Designing an antibody Fv against a trypanosomatid DUF306 protein

The target is a DUF306 domain-containing protein from Trypanosomatidae.

Target sequence: MEMKSLIGKYRVLSVNGRPAPAGVTVEFKPGENSGTIQMHAKVANFMNGQLKLGNRKLSGTLVSTMMLGSDDLMNIENALSQGFMDGMAYTVHDGGKLTLKSNTHTIKLVPA

Starting Fv, numbered sequentially along each chain: VH: EVTLKESGPALVKPTQTLTLTCTFSGFSLTDDEEYIGWIRQPPGKALEWLANIYGDDEKYYNPSLKNRLTISKDTSKNQVVLTMTNMDPVDTATYYCARSDGWGFDVWGQGTMVTVSS VL: DIQMTQSPSSLSASVGDRVTITCLASEDIFRQLAWYQQKPGKAPKLLIYAASNLQSGVPSRFSGSGSGTDYTLTISSLQPEDFATYYCQQTSDDPLTFGGGTKVEIK

Folding the sequences together gives this model.
Amino acid sequence: MEMKSLIGKYRVLSVNGRPAPAGVTVEFKPGENSGTIQMHAKVANFMNGQLKLGNRKLSGTLVSTMMLGSDDLMNIENALSQGFMDGMAYTVHDGGKLTLKSNTHTIKLVPA
Amino acid sequence: EVTLKESGPALVKPTQTLTLTCTFSGFSLTDDEEYIGWIRQPPGKALEWLANIYGDDEKYYNPSLKNRLTISKDTSKNQVVLTMTNMDPVDTATYYCARSDGWGFDVWGQGTMVTVSS
Amino acid sequence: DIQMTQSPSSLSASVGDRVTITCLASEDIFRQLAWYQQKPGKAPKLLIYAASNLQSGVPSRFSGSGSGTDYTLTISSLQPEDFATYYCQQTSDDPLTFGGGTKVEIK
Repeated sequence: MEMKSLIGKYRVLSVNGRPAPAGVTVEFKPGENSGTIQMHAKVANFMNGQLKLGNRKLSGTLVSTMMLGSDDLMNIENALSQGFMDGMAYTVHDGGKLTLKSNTHTIKLVPA
Repeated sequence: EVTLKESGPALVKPTQTLTLTCTFSGFSLTDDEEYIGWIRQPPGKALEWLANIYGDDEKYYNPSLKNRLTISKDTSKNQVVLTMTNMDPVDTATYYCARSDGWGFDVWGQGTMVTVSS
Repeated sequence: DIQMTQSPSSLSASVGDRVTITCLASEDIFRQLAWYQQKPGKAPKLLIYAASNLQSGVPSRFSGSGSGTDYTLTISSLQPEDFATYYCQQTSDDPLTFGGGTKVEIK
């Protein structure tokens, strides 16, 4: 059930209340195995990973390309990479809005 | 200040249904960021997770007990209720309710001892 | 199900000792591990969440470490109030599962 509400493409609105640059997106698709979700993000780099879905968290390691971007973009990449590696709690709101929350970052997303 | 308190019978006969109530205050169970869970501990043994309920009414159960457990809430009363059917002496334990944000149970009730015997 | 194997099951130590308790998960839990302290007749108390984060109000002599499947709770200098049973718990997947416990006793 939770996987169906997560599936889709999102625009990153903010990280810790700071507005994200235009064009930052995250997409979730069904994963290769039961209980997994495929993630693709476009930040400065393209970032991809298979994430385990459990206890209302998404967990896994991302693989990304090796481009340098602005400080804002690199901060978003770190928030995504570290957050999923340690576990990213998710909350799906009305209208398909999404909040991702790690130990250190809160990321707000809206449908793209 | 967040508090939780378990209430229910101290003694249940085999095959009967146990109903436990967790009454909480100091927070609202109206969102899907936090949940109330039930954990039990047989005398001298380890902790065992039973069930969780979120503010959006999504429920999760220990699969080994899934057909025996029902969890529900009444947000107007700040209560979560656990029902466990077909009780057996091996279910004798202290039953706790606790709050979590998904990273650990950070507030616990004092627990209620439930003995199952003839 | 993710099985948590905790060791040792008990240990004896003196005040001032450094105590190390280990917890092994049957699969990667992504540092999503909590540690609890429980004294007789009392509810468990959260000490550490997310493997290494100290819960508010917990003394700094408690620390957690580890990643993947291997996790450790360390008490750097054991105090009289630390004699208790300690439990790890994975918070990564349902069903949530606890370790078997480690009883820390006075030598």

Every structure and binding outcome here is a prediction, with no affinity measurement behind it.

The first design is VL T91->L, in CDR-L3, where the threonine's backbone hydrogen-bonds to target N55 and K57. The swap is predicted to be advantageous, and this design becomes the parent for further swaps. Leucine keeps both bonds, while VH G102 loses one to target N55, so the contacts do not explain the gain.

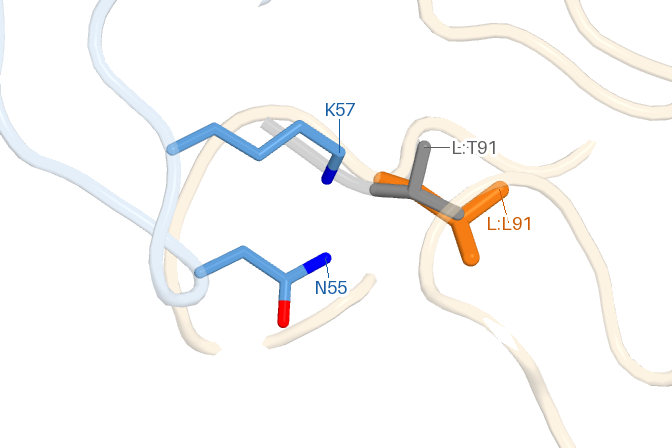
VL T91->L beside target N55 and K57, with the old side chain gray, the new one orange and target residues blue. Each close-up shows one of several predicted models, with close polar atoms joined by dashes; the description keeps to bonds found in a majority of the models.

Next comes VH D32->G/VH W103->Y/VL S92->R. The aspartate rests on target T91, the tryptophan on target K57 and A89, and the serine grazes target K52, G54 and N55. This design is expected to be a much weaker binder. It cannot be placed reliably on the target; losing tryptophan's broad ring is one possible cause.

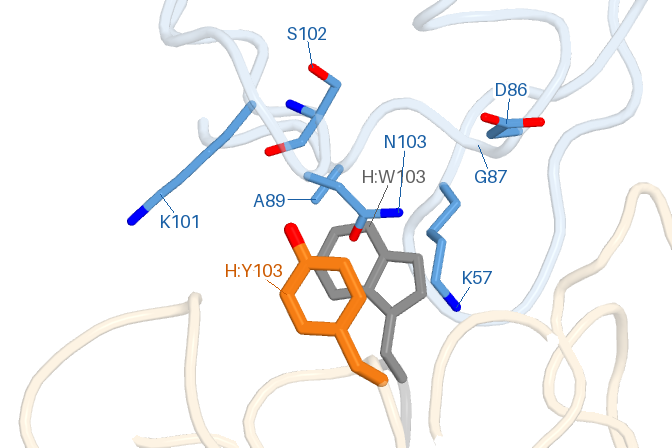
VH W103->Y overlaid on the parent's pose, near target K57, G87 and A89.

VL S92->F/D94->I/L96->G changes CDR-L3, where the serine and aspartate brush target N55 and the leucine sits against it. Together the swaps are predicted to be very damaging. The binding mode is uncertain, but two new hydrophobic side chains may suit this polar patch poorly, and glycine could leave a gap.

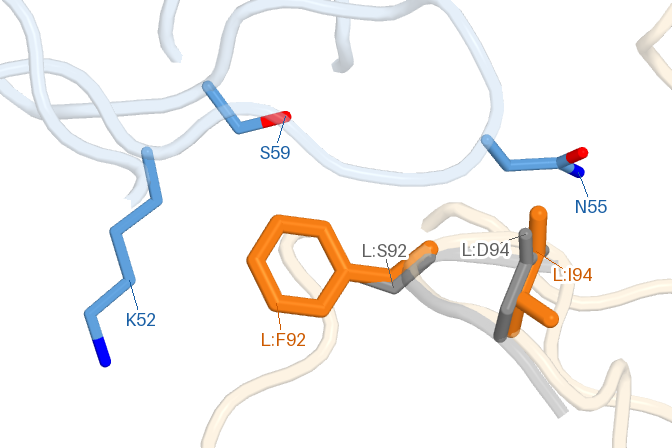
VL S92->F/D94->I with target K52, N55 and S59.

In VH Y35->Q/E58->N/W103->V, the original tyrosine skims target N55, the glutamate forms a salt bridge with target R56, and the tryptophan covers target K57 and A89. Much weaker binding is expected. No dependable complex emerges, plausibly because a charge pair and aromatic surface disappear together.

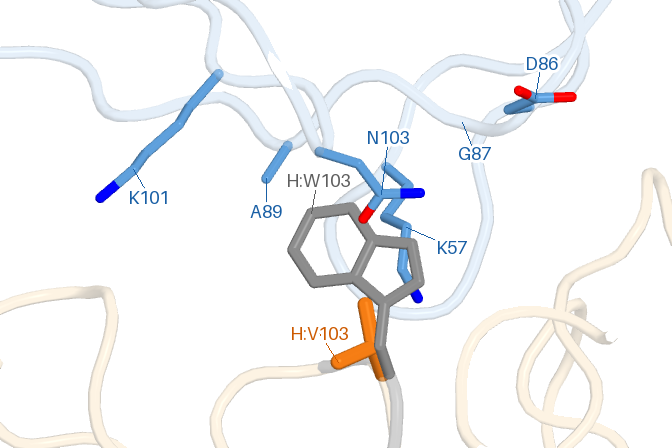
VH W103->V overlaid on the parent's pose, near target K57, G87 and A89.

VH G102->D/VL F30->Y replaces a CDR-H3 glycine whose backbone bonds to target K57 and a CDR-L1 ring lying on target S59 and G60. The pair is predicted to be severely damaging. Its geometry is unresolved, though the cost of partly burying an aspartate is a candidate explanation.

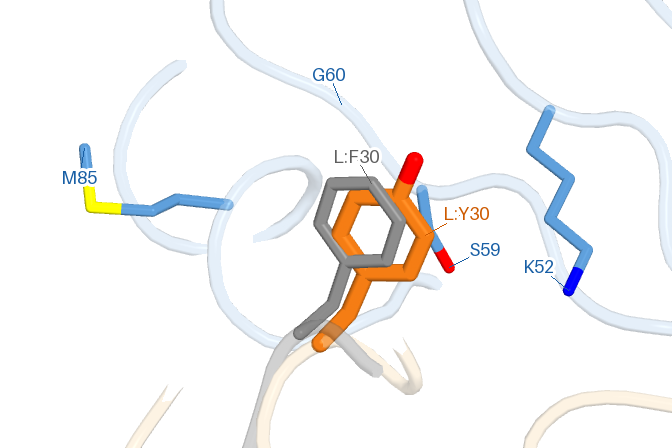
VL F30->Y with target S59, G60 and M85.

VL E27->T/D93->E/L96->F alters both acids paired with target K52, plus the leucine against target N55. The result is expected to be a far weaker binder. The new contacts are uncertain; disturbed charge pairing or crowding by the ring could be responsible.

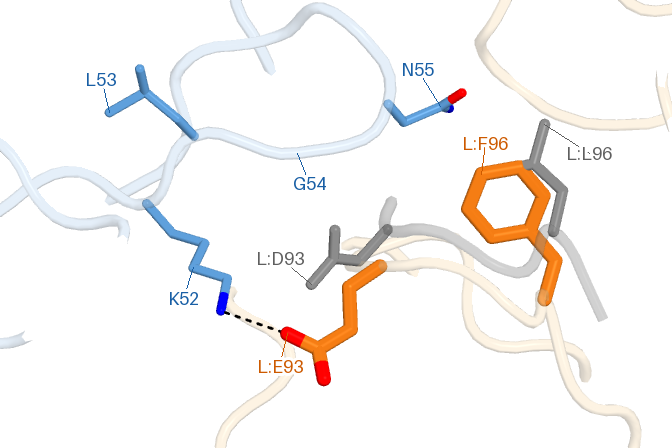
VL D93->E/L96->F beside target K52 through N55.

VH Y54->F/VL L91->D/VL D93->N involves a tyrosine against target R56, the leucine bonded to target N55 and K57, and an acid paired with target K52. A large loss of binding is predicted. The model finds no convincing arrangement, perhaps because VL 91 accommodates charge poorly or because asparagine cannot form the salt bridge.

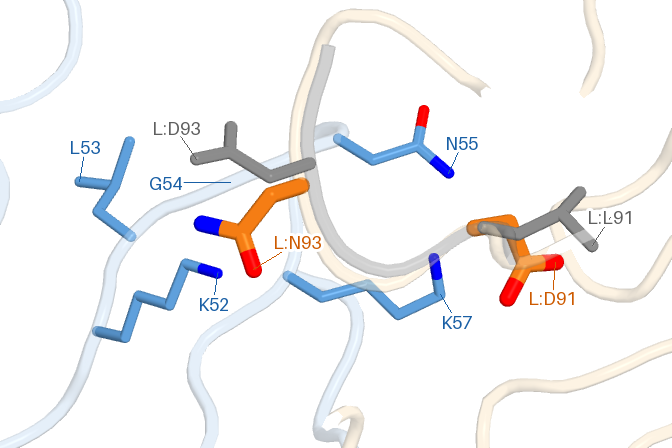
VL L91->D/D93->N overlaid on the parent's pose, near target K52, N55 and K57.

VH Y54->F/VH E58->R/VL S92->R changes two CDR-H2 partners of target R56 and the serine near target K52. This combination is predicted to be highly damaging. It yields no trustworthy structure, but replacing an acid with arginine beside target R56 would likely turn attraction into repulsion.

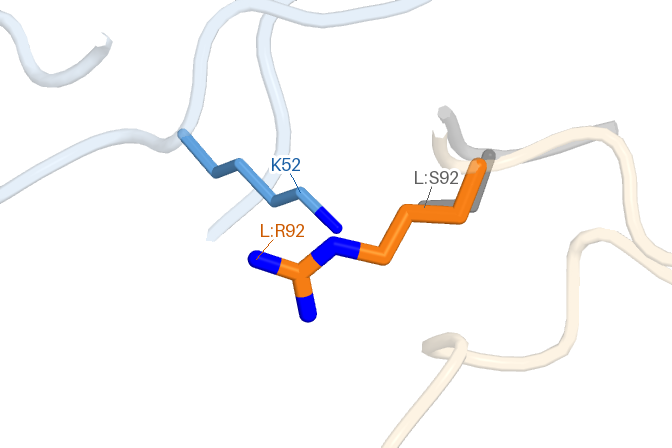
VL S92->R overlaid on the parent's pose, beside target K52.

VH Y54->F/G102->L changes the tyrosine on target R56 and the glycine bonded to target K57. The design is expected to be a stronger binder and becomes the parent. Phenylalanine stays against target R56, and leucine joins it there while keeping the backbone bond. Extra packing around the arginine may explain the gain, although neither swap is tested alone.

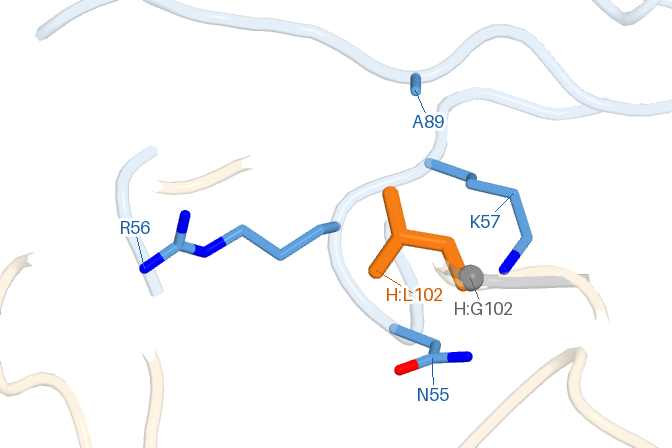
VH G102->L with target N55, R56, K57 and A89.

VL L91->Y revisits the leucine whose backbone holds target N55 and K57. On its own, this swap is predicted to be very damaging. No reliable placement results. Since threonine and leucine both fit here, the ring is probably too bulky.

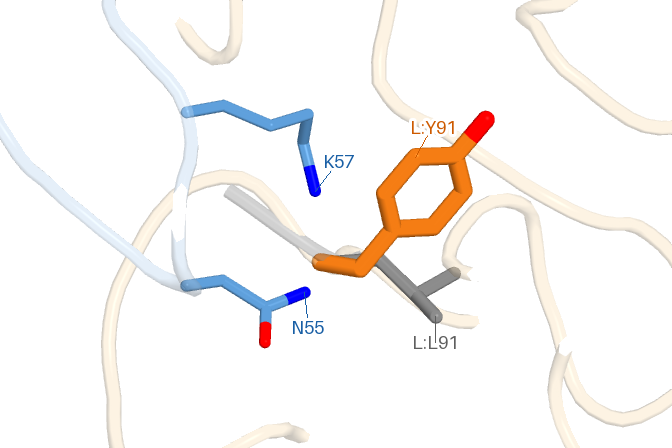
VL L91->Y overlaid on the parent's pose, beside target N55 and K57.

VH L102->D puts an acid where leucine leans on target R56 and bonds to target K57. A much weaker binder is expected. Despite the positive neighbors, no clear complex forms in the model, suggesting that this spot favors nonpolar packing over a charge that must shed water.

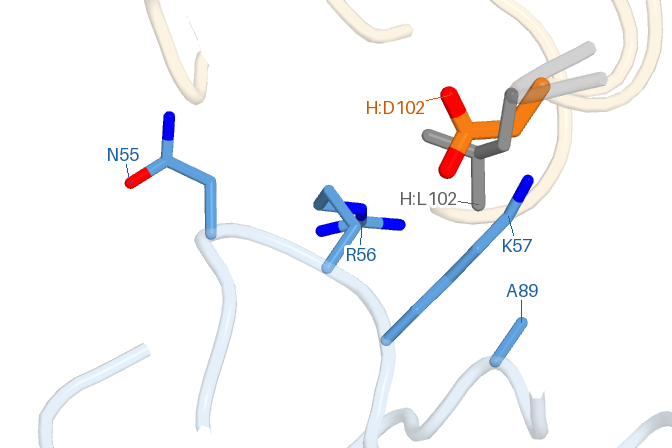
VH L102->D with target N55, R56, K57 and A89.

VH F54->Q/W103->N exchanges two rings for amides: the phenylalanine meets target R56, and the tryptophan meets target K57, D86 and G87. The predicted damage is large. The Fv's position becomes uncertain, possibly because small polar groups cannot replace flat surfaces against long basic side chains.

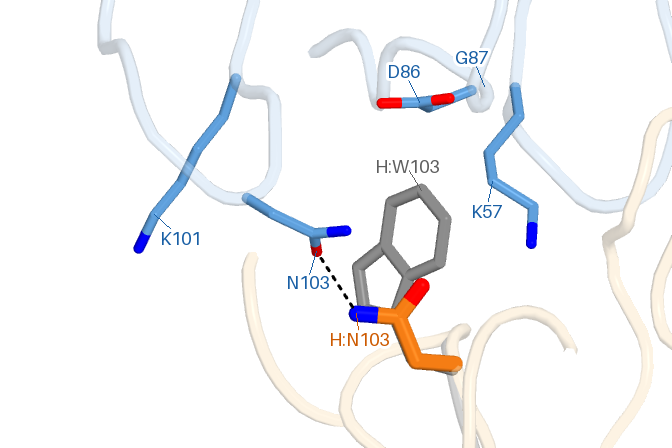
VH W103->N with target K57, D86 and G87.

In VL F30->Y/S92->R/P95->D, the phenylalanine starts on target S59, the serine lightly contacts target K52, G54 and N55, and the proline has no consistent target partner. The trio is predicted to be advantageous and gives the new parent. Tyrosine reaches target S59, G60 and M85, arginine lies along target K52 and bonds to the target L53 backbone, and aspartate makes no lasting contact. VH L102 and VL D94 gain hydrogen bonds to target N55, while VL D93 loses its packing and salt bridge with target K52. The additions may outweigh that loss. Both VL Y30 and VL R92 appeared in losing designs, so their context evidently matters.

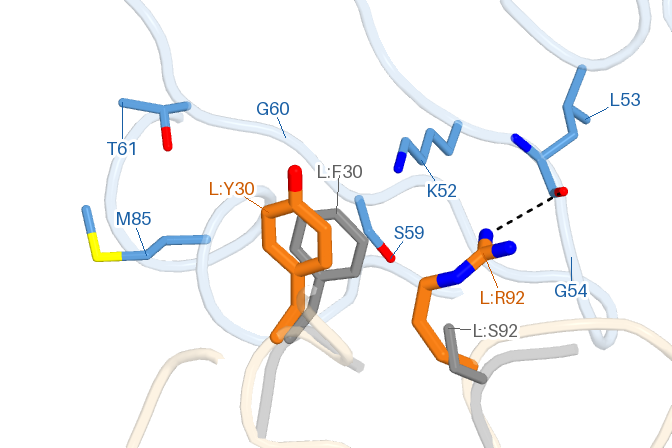
VL F30->Y/S92->R with target K52, L53, S59, G60 and M85.

VH E33->Y/VL L96->V replaces an acid paired with target K101 and shortens the leucine on target N55. This is expected to be a much weaker binder. Tyrosine contacts target A89, T91 and K101, hydrogen-bonding to the threonine, and VH W103 trades target G87 for contacts with target D86, S102 and N103. However, valine hardly reaches target N55, and the salt bridges from VH E33 and VL E27 are gone. Those losses seem to matter more than the new contacts.

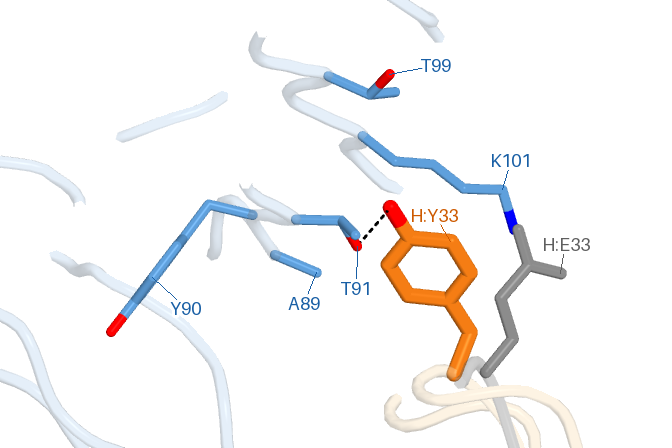
VH E33->Y with target A89, T91 and K101.

VL Y30->N/A50->K/D94->G changes the ring over target S59, G60 and M85, an alanine grazing target N103, and the aspartate bonded to the target N55 backbone. The swaps are predicted to be strongly damaging. Asparagine still meets target S59 and bonds to the target M85 backbone, and lysine bonds to target N103. Likely costs are the reduced packing, the missing aspartate bond, and the charge of VL R92 now sitting close to target K52.

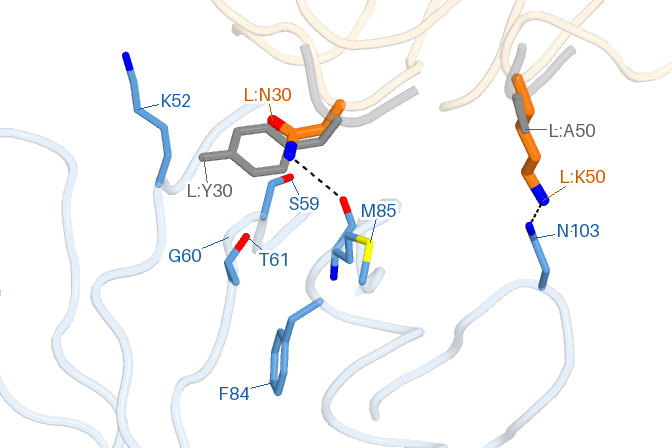
VL Y30->N/A50->K with target S59, G60, M85 and N103.

The best design overall carries VH Y54->F/G102->L and VL F30->Y/T91->L/S92->R/P95->D. It is expected to be a much stronger binder than the start, and its interface is modelled with confidence.

Final sequence: VH: EVTLKESGPALVKPTQTLTLTCTFSGFSLTDDEEYIGWIRQPPGKALEWLANIFGDDEKYYNPSLKNRLTISKDTSKNQVVLTMTNMDPVDTATYYCARSDLWGFDVWGQGTMVTVSS VL: DIQMTQSPSSLSASVGDRVTITCLASEDIYRQLAWYQQKPGKAPKLLIYAASNLQSGVPSRFSGSGSGTDYTLTISSLQPEDFATYYCQQLRDDDLTFGGGTKVEIK

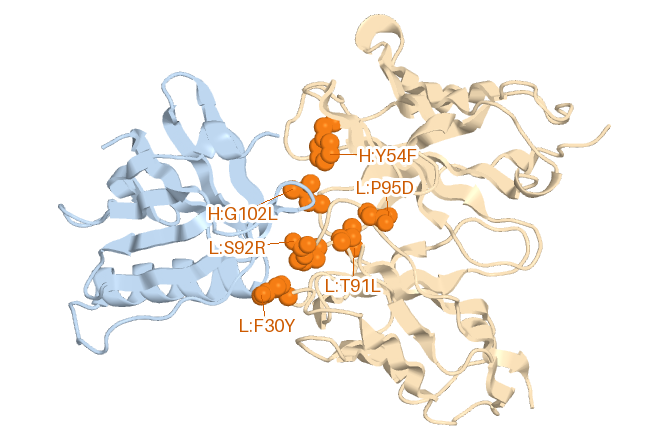
The final complex, with the target pale blue, the binder pale orange and side chains that differ from the start as orange spheres.

The predictions favor a binder that surrounds the target stretch from K52 to G60. Target R56 takes acids at VH 56 and 58, a ring at VH 54 and leucine at VH 102. Target K57 takes packing from VH W103 and VL Q32, and shares with target N55 the backbone bonds from VH L102 and VL L91. VL D94 and L96 also hold target N55, with VL Y30 and R92 extending the contact. Salt bridges from VH E33, VL E27 and VL R31 reach target K101, K52 and D86, respectively.

The clearest things to avoid are aspartate at VH 102 and tyrosine at VL 91, each tested alone. Combined swaps also argue, less directly, against shrinking VH W103, replacing VL L96 or removing the acids at VH 33 and 58.